A binder for this site on the HTH-type transcriptional repressor KstR2 C-terminal domain-containing protein had to meet two kinds of chemistry at once. Aromatic and aliphatic side chains lay among arginines, histidines and acidic residues, so covering nonpolar surface also meant accommodating charges.

The target sequence: MSRARNEGQSGMDAVLRYLRYHIDIMVGERGPIAIMSEIPSLKPAHRDEVLELSRQHSARFEAMLKCGIEDGSIAPCDVRMTGNAIMGSINWIPKWYHGDPEMAQAIARNFPEILTRGLLPRKT

The starting design, a 90-residue minibinder: DLRRRLRRFRRRLRRRDGDGDDGKRIEAVLLLFLYVDPDGTIVIEVVSINDDGSLSVVEFDLTDAPDDDDLVEFYNELADAIRAARRRRR

Backbone model:
């Protein structure tokens, strides 16, 4: 890992970059590979393992939010509830988005701002 | 370099025999994780079940991808390979 590559990027910057790439995948030409809709067809033991790994991934996103709180780019918040709200909104996209390019652009433009507006540091 | 890593991963998806040069044969891909660190690291992790029932994680480091289009193109190639493997197993 290059220490000099992106020095000075904030936790909020990382969240916004994550959201952009995640949304691009979700609304992209191929769509998501292993989303919640495919999990029920797995054998029970595999489903349990997938759910545990998904929880671990959610914990990594929570750590990203904590990084932003520590560096001041994200207002103090309940990181578990924030992570659940953000990831739940993005993971639900395939249920209602069916490939319209104008809608994909609207999701990409609007979701990051909607999802992070409440996380902006307060000005005093 | 990403294409070479993807070719190795594709071989694990397509193998019928236990060729161990690139790792164990993949029974099923379970999920992909994306993460972005504040230092600019971008990684896709692919979580799979191998033929022997074990889990494996393969990481693709996308930090040096020139732009967003290259990241999406790589993801599309990865997704195509995974879906092709799923169709062959049906």
């Amino acid at each position: 890992m290059s220490r000099a590559r992106n020095e000075g990027q904030s936790g909020m910057d990382a969240v916004l970059r994550y959201l952009r790439y995640h949304i691009d995948i979700m609304v992209g030409e191929r769509g998501p590979i292993a989303i919640m809709s495919e999990i029920p067809s797995l054998k029970p033991a595999h489903r349990d393992e997938v759910l545990e790994l998904s929880r671990q991934h959610s914990a990594r996103f929570e750590a990203m939010l904590k990084c932003g709180i520590e560096d001041g780019s994200i207002a103090p918040c309940d990181v578990r509830m924030t992570g659940n709200a953000i990831m739940g909104s993005i993971n639900w996209i395939p249920k209602w988005y069916h490939g319209d390019p104008e809608m994909a652009q609207a999701i990409a433009r609007n979701f990051p701002e909607i999802l992070t507006r409440g996380l902006l540091p307060r000005k005093t | 370099d990403l294409r070479r890593r993807l070719r190795r991963f594709r071989r694990r998806l397509r193998r019928r025999d236990g060729d161990g040069d690139d790792g164990k044969r993949i029974e099923a891909v379970l999920l992909l994780f994306l993460y972005v660190d504040p230092d600019g690291t971008i990684v896709i992790e692919v979580v799979s079940i191998n033929d022997d029932g074990s889990l494996s994680v393969v990481e693709f480091d996308l930090t040096d991808a020139p732009d967003d289009d290259d990241l999406v193109e790589f993801y599309n190639e990865l997704a195509d390979a995974i879906r092709a493997a799923r169709r062959r197993r049906r």

All structures and outcomes were computed rather than measured, with each effect judged by comparing one predicted interface against another. Every candidate was built on the best design so far, called the template.

At the start, the binder's first strand ran along target helices bearing Tyr18, Tyr21 and His57. Its second helix reached from the target's Tyr21 to a target loop running from Arg30 to Ile33.

Y75M/R83E gave a much poorer predicted binder. In the template, Tyr75 on the second helix lay against the target's Ile25, Gly31 and Ile33, and both it and binder Arg83 hydrogen-bonded to the backbone of the target loop. The candidate could not be placed reliably. Methionine lacks the ring and hydroxyl, and glutamate lacks arginine's hydrogen-bond donors, so either replacement may have loosened the hold on that loop.

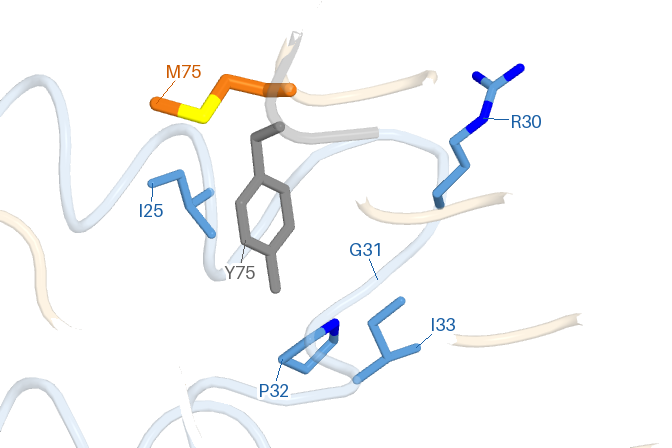
Y75M is shown with target Ile25 and Arg30 to Ile33, with the old side chain in gray, the new one in orange and target residues in blue. The close-ups each come from a single predicted structure, whose polar contacts are dashed; some don't hold up in repeat predictions, and the text doesn't count them.

With L55Y/L71E, predicted binding was also far poorer. Binder Leu55, on the third strand, had touched target Glu49, while Leu71, on the second helix, had rested on target Tyr21. No trustworthy arrangement emerged for the new side chains. Pressing a carboxylate against an aromatic ring was a plausible cost, although the bulkier tyrosine could have contributed.

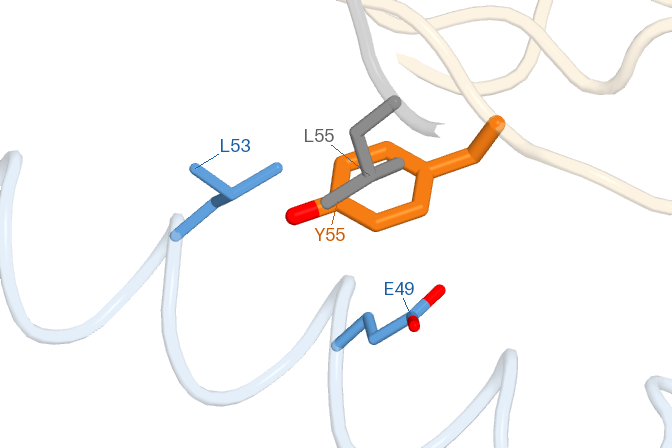
L55Y is shown beside target Glu49 and Leu53.

The candidate F33L/V36F/P38D was a poorer predicted binder. On the first strand, Phe33 had spanned the target's Leu53, Ser54 and His57, whereas leucine reached only His57. Binder Phe36 exchanged valine's contact with target Ala14 for Met64. In the following loop, Asp38 gave up proline's packing against target Ala14 and Cys67 for a backbone hydrogen bond to Ala4. Binder Asp68 also lost its salt bridge to target Arg20, leaving several possible causes.

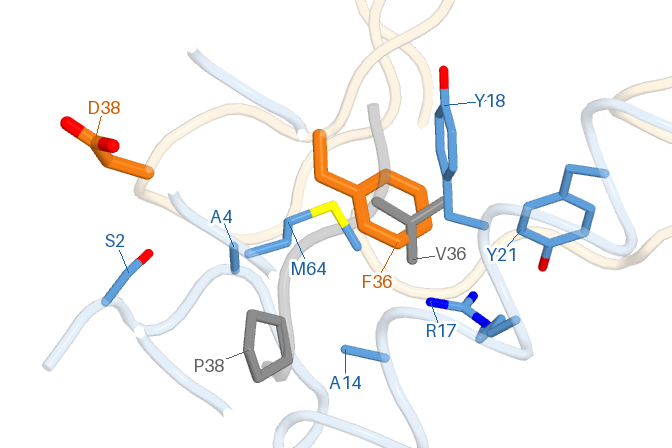
V36F and P38D appear with target Ala4, Ala14, Arg17, Tyr18, Tyr21 and Met64.

V36E/D39L made the predicted binder much poorer. Binder Val36 had nestled among the target's Ala14, Arg17, Tyr18 and Tyr21, and the backbone of loop residue Asp39 had bonded to target Asn6. The new complex was too uncertain to interpret. A charge in valine's largely nonpolar surroundings seemed the likelier problem, since burial would strip it of water.

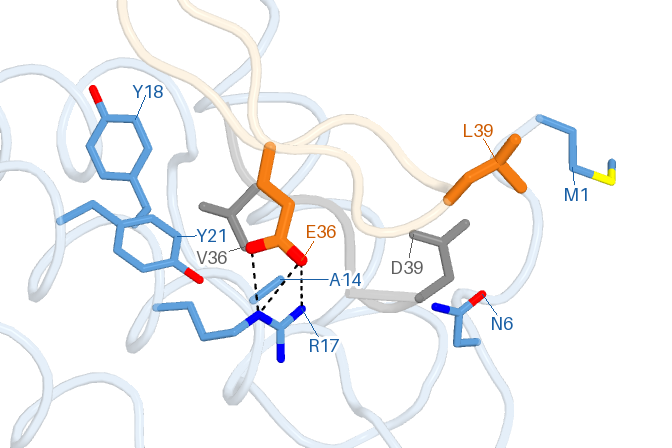
V36E and D39L appear with target Asn6, Ala14, Arg17, Tyr18 and Tyr21.

Three lysines, F33K/L34K/N76K, produced a far poorer predicted binder. They replaced the ring lying over target Leu53 and His57, a strand leucine set against target Tyr18, Tyr21 and His22, and a helix asparagine beside target Arg30. No dependable binding mode was found. Lost hydrophobic packing and repulsion from the arginine were both reasonable explanations.

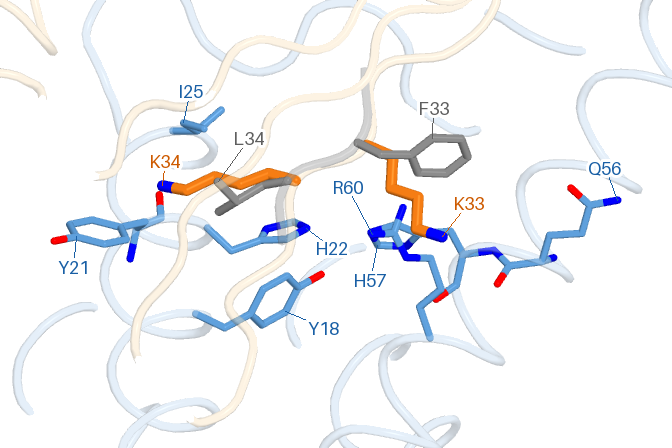
L34K and F33K are laid onto the earlier design's pose, near target Tyr18, Tyr21, His22 and His57.

E45D/Y75N was likewise a much poorer predicted binder. Glu45, on the binder's second strand, had only grazed target Arg60, while Tyr75 had both packed against and hydrogen-bonded to the target loop. The candidate's position on the target was unresolved. This second setback on replacing Tyr75 suggested that its large ring mattered, though it was never changed alone.

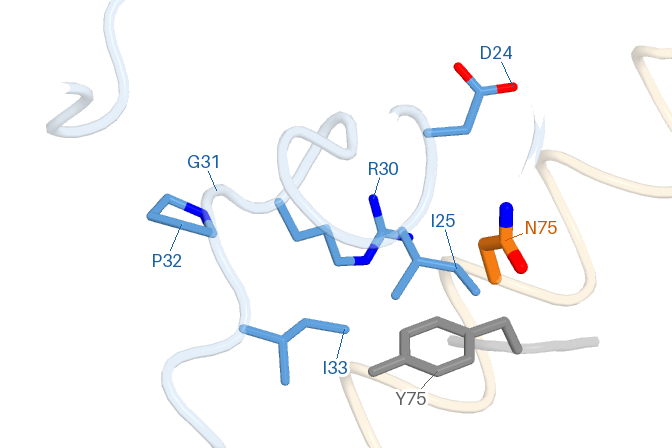
Y75N is shown with target Asp24, Ile25 and Arg30 to Ile33.

Y35L/L71A yielded a poorer predicted binder. On the first strand, Leu35 kept tyrosine's contact with target Arg60 and added His57. Binder Ala71 still touched target Tyr21, but binder Tyr75 no longer packed against target Ile33. Alanine may have offered too little surface to seat the helix well, or the ring at position 35 may have been missed.

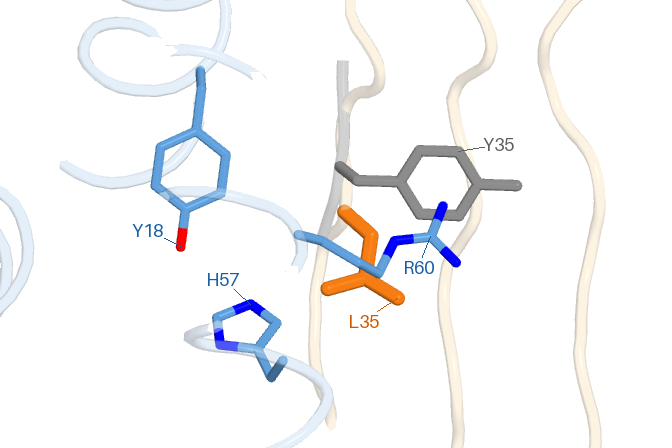
Y35L is shown with target Tyr18, His57 and Arg60.

A28S/I42V/T63S gave a better predicted binder and became the template. Position 28, on the first strand, made no lasting target contact before or after. Val42, on the second strand, touched target Tyr21 as isoleucine had, and loop residue Ser63 lost threonine's contacts with target Arg5. These contacts did not explain the gain.

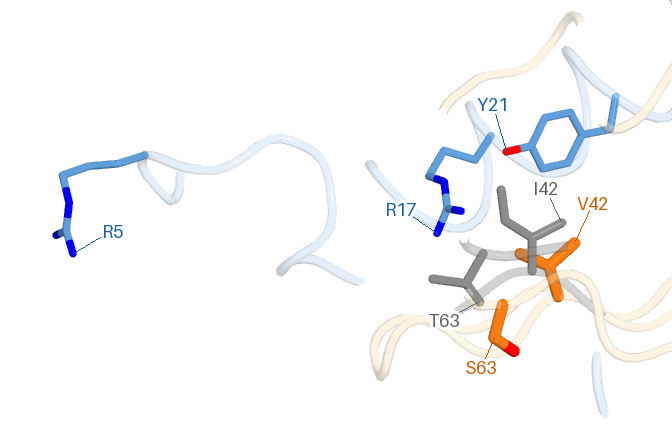
I42V and T63S appear with target Arg5, Arg17 and Tyr21.

With G53D/N76F the predicted binder was better again, and both replacements were kept. Asp53, on the third strand, retained glycine's backbone hydrogen bond to target His46 and added a salt bridge to Lys43. Where binder Asn76 had met only target Arg30, phenylalanine also covered Ile25, Gly28 and Gly31. Glycines leave the backbone exposed, which could have suited a flat ring. Nearby, binder Glu73 paired with target Arg30, although Tyr75 let go of target Gly31. Either replacement, or both, could have supplied the benefit.

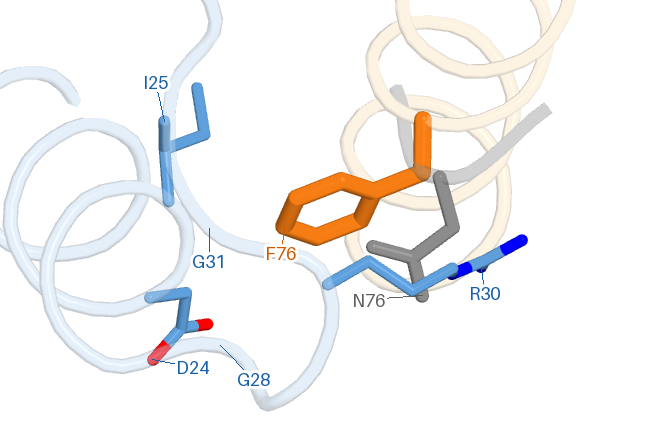
N76F is shown with target Asp24, Ile25, Gly28, Arg30 and Gly31.

P38F/D53Q/E73Q resulted in a much poorer predicted binder. The neutral glutamines lost the salt bridges to target Lys43 and Arg30, and binder Phe38 touched target Cys67 without keeping proline's contact with Met64. Binder Val72 also came away from target Tyr21 and Asp24. The result was consistent with useful charge pairs, but their effect could not be separated from the loop change.

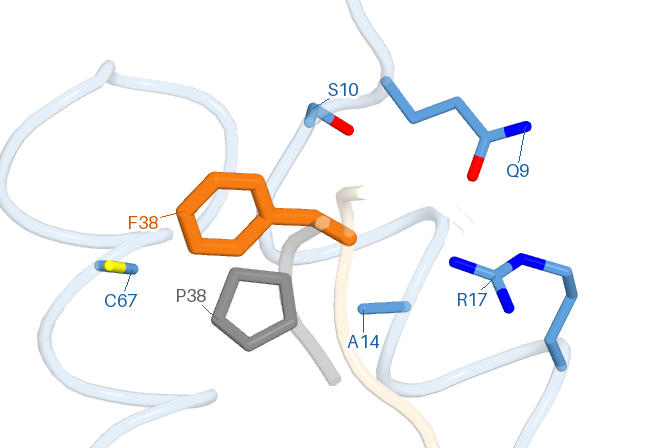
P38F is shown near target Gln9, Ala14, Arg17 and Cys67, with the old binder laid onto the new pose.

The candidate P38M/D39N/L71D was a far poorer predicted binder. Binder Pro38 had rested against target Met64 and Cys67, whereas neither new loop residue held a steady contact. Binder Asp71 remained against target Tyr21, now presenting a charge where leucine had presented hydrocarbon. As with the earlier glutamate, an acid appeared ill suited there, though the loop losses may have shared the blame.

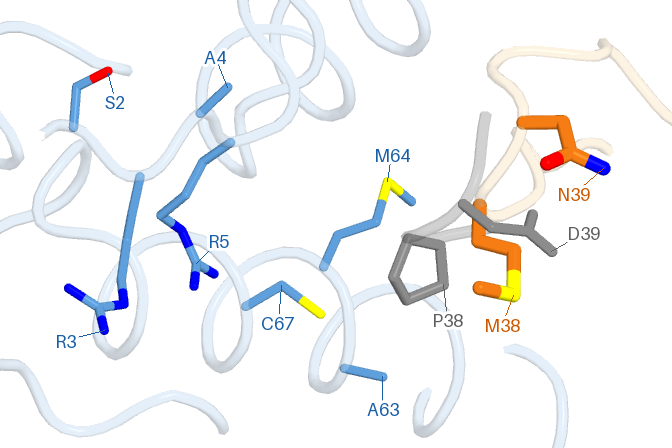
P38M and D39N appear with target Ser2 to Arg5, Met64 and Cys67.

L55S/F76N/R86L left the design a much poorer predicted binder. Ser55 traded leucine's packing against target His46 and Glu49 for a hydrogen bond to Glu49. Binder Asn76 again reached only target Arg30, and Leu86 lost arginine's faint contact with target Ile33. Binder Val36 also withdrew from target Ala14 and Tyr21. The new hydrogen bond apparently could not repay so much lost packing.

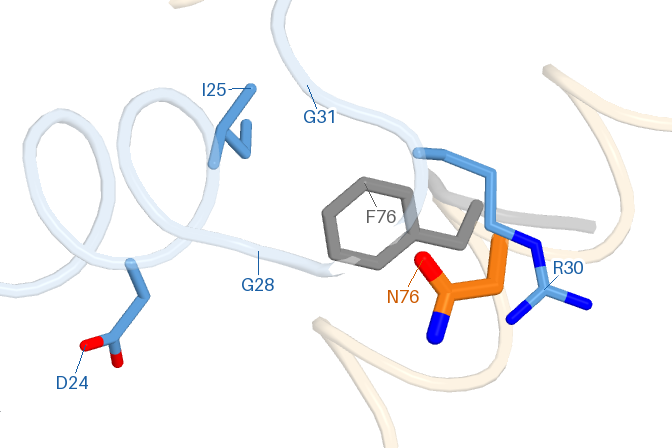
F76N is shown with target Asp24, Ile25, Gly28, Arg30 and Gly31.

S28R/L71V produced a better predicted binder, which took over as the template. Serine had made no steady contact from the first strand, but the long arginine reached target Glu38 and formed a salt bridge. Binder Val71 preserved leucine's nonpolar contact with target Tyr21. The new charge pair was the most visible explanation, though it was not tested alone, and the gain came despite binder Asp69 approaching the similarly charged target Asp24.

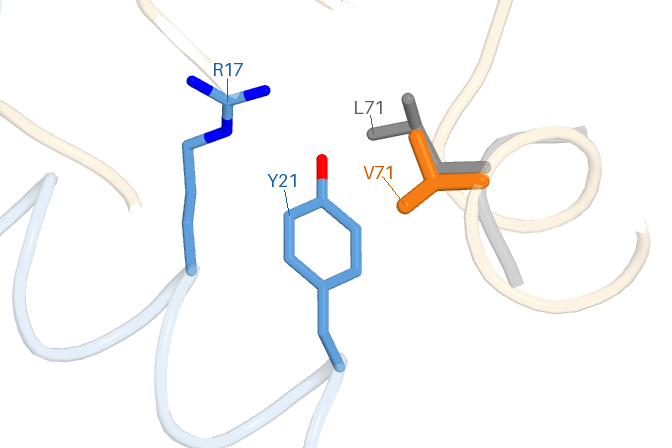
L71V is shown beside target Arg17 and Tyr21.

With I82L/R86Y, the predicted binder was poorer. In the template, both second-helix residues lay against target Ile33, and neither replacement maintained that contact. Leucine is about as hydrophobic as isoleucine, so shape and reach may have mattered here. Target Arg60 also switched its salt bridge from binder Asp37 to Glu45.

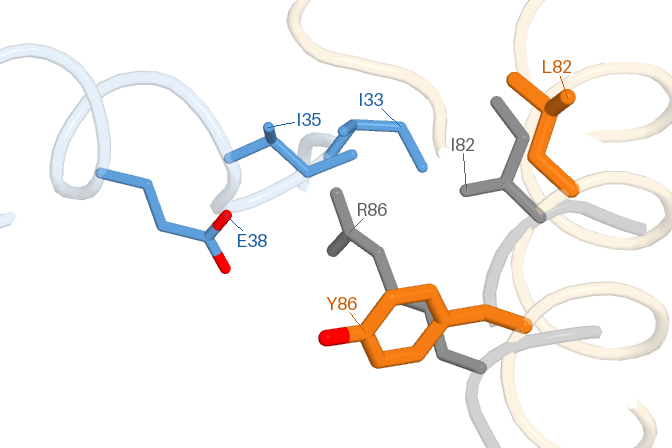
R86Y and I82L appear with target Ile33, Ile35 and Glu38.

L32A/D39E was a comparable predicted binder, so the template stayed. Ala32, on the first strand, only brushed the target Ile33 that leucine had packed against, and Glu39 lost aspartate's marginal contact with target Gln9. Binder Tyr75 picked up packing against target Ile33, which may have compensated.

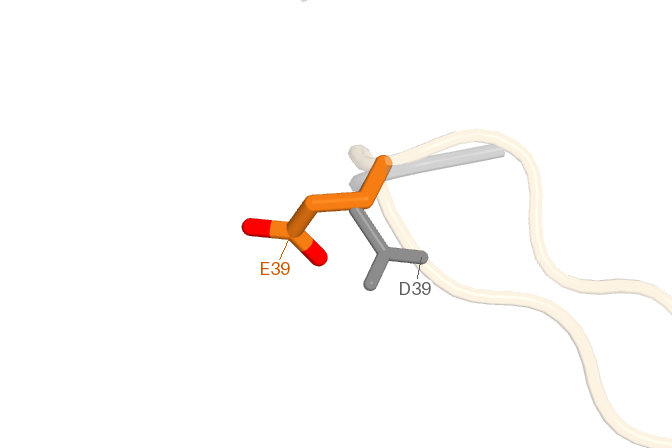
D39E is shown with no target residue close enough to be drawn.

P38I/S56D left predicted binding about the same and was not carried forward. Binder Ile38 kept proline's contact with target Cys67 but lost Ala14 and Met64, while position 56, on the third strand, stayed out of the interface. Proline therefore seemed dispensable, which cautioned against blaming earlier setbacks simply on its removal.

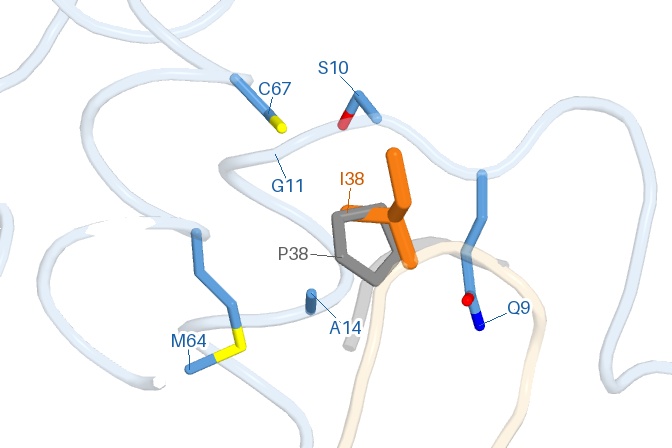
P38I is shown with target Gln9, Ala14, Met64 and Cys67.

L32D/F33Y gave an equivalent predicted binder, and the template was retained. Tyr33 preserved phenylalanine's packing against target Leu53, Ser54 and His57 and added hydrogen bonding to Ser54. Binder Asp32 still touched target Ile33. Both replacements may have been tolerated, or a gain from the hydroxyl may have offset a cost from the charge.

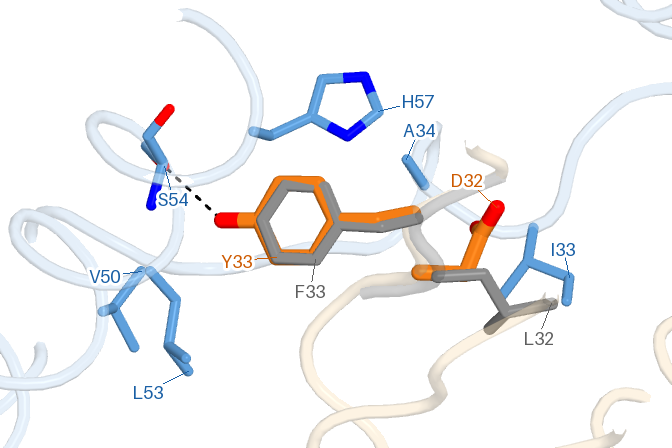
F33Y and L32D appear with target Ile33, Leu53, Ser54 and His57.

V29F/L34F/Y35V, all on the first strand, made a much poorer predicted binder. Position 29 had no steady target contact in either form. Phe34 kept leucine's contacts with target Tyr21 and His22 and added Ile25, but its backbone hydrogen bond moved from target His22 to His57. Val35 lost tyrosine's packing against target His57, and binder Val57 left target Leu53. The altered bulk may have shifted the strand or disturbed the binder's own packing.

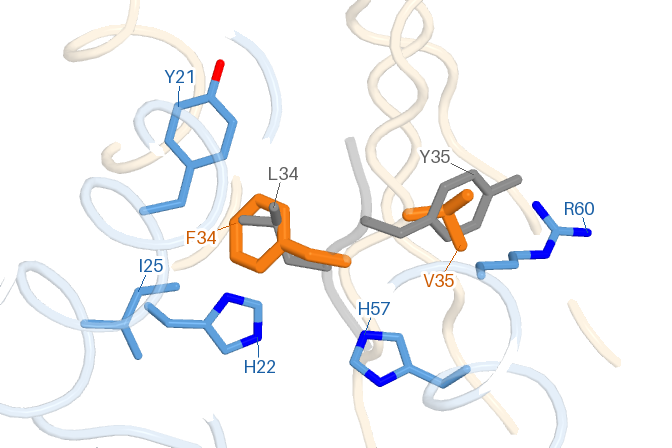
L34F and Y35V appear with target Tyr21, His22, Ile25, His57 and Arg60.

The best design overall was the template established by S28R/L71V. It differed from the start by A28R/I42V/G53D/T63S/L71V/N76F and was a far better predicted binder, with a confidently modelled interface.

Its sequence: DLRRRLRRFRRRLRRRDGDGDDGKRIERVLLLFLYVDPDGTVVIEVVSINDDDSLSVVEFDLSDAPDDDDVVEFYFELADAIRAARRRRR

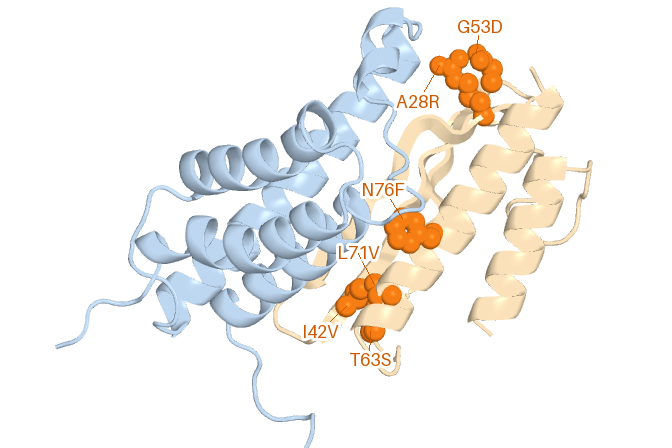
The whole final complex is shown with the target in pale blue, the binder in pale orange and the side chains that differ from the start as orange spheres.

The predictions favored a nonpolar centre bordered by complementary charges, although every replacement came in a group and each positional preference remained an inference. On the binder's first strand, they favored an aromatic residue at 33 over target Leu53 and His57, leucine at 34 and valine at 36 around target Tyr21, and tyrosine at 35 against target His57 and Arg60. On the second helix, they favored valine or leucine at 71 against target Tyr21, aromatic rings at 75 and 76 over target Ile25 and the adjoining loop, and Ile82, Arg83 and Arg86 around target Ile33. At the edges, the preferred pairs were binder Arg28 with target Glu38, binder Asp53 with target Lys43, and binder Glu73 with target Arg30.

Binder positions 32, 38, 39 and 56 accepted some variation without predicted benefit. The changes to avoid, on these predictions, were charges at 33, 34, 36 or 71, loss of the rings at 75 and 76, neutralizing the paired acids, and adding bulky rings along the first strand.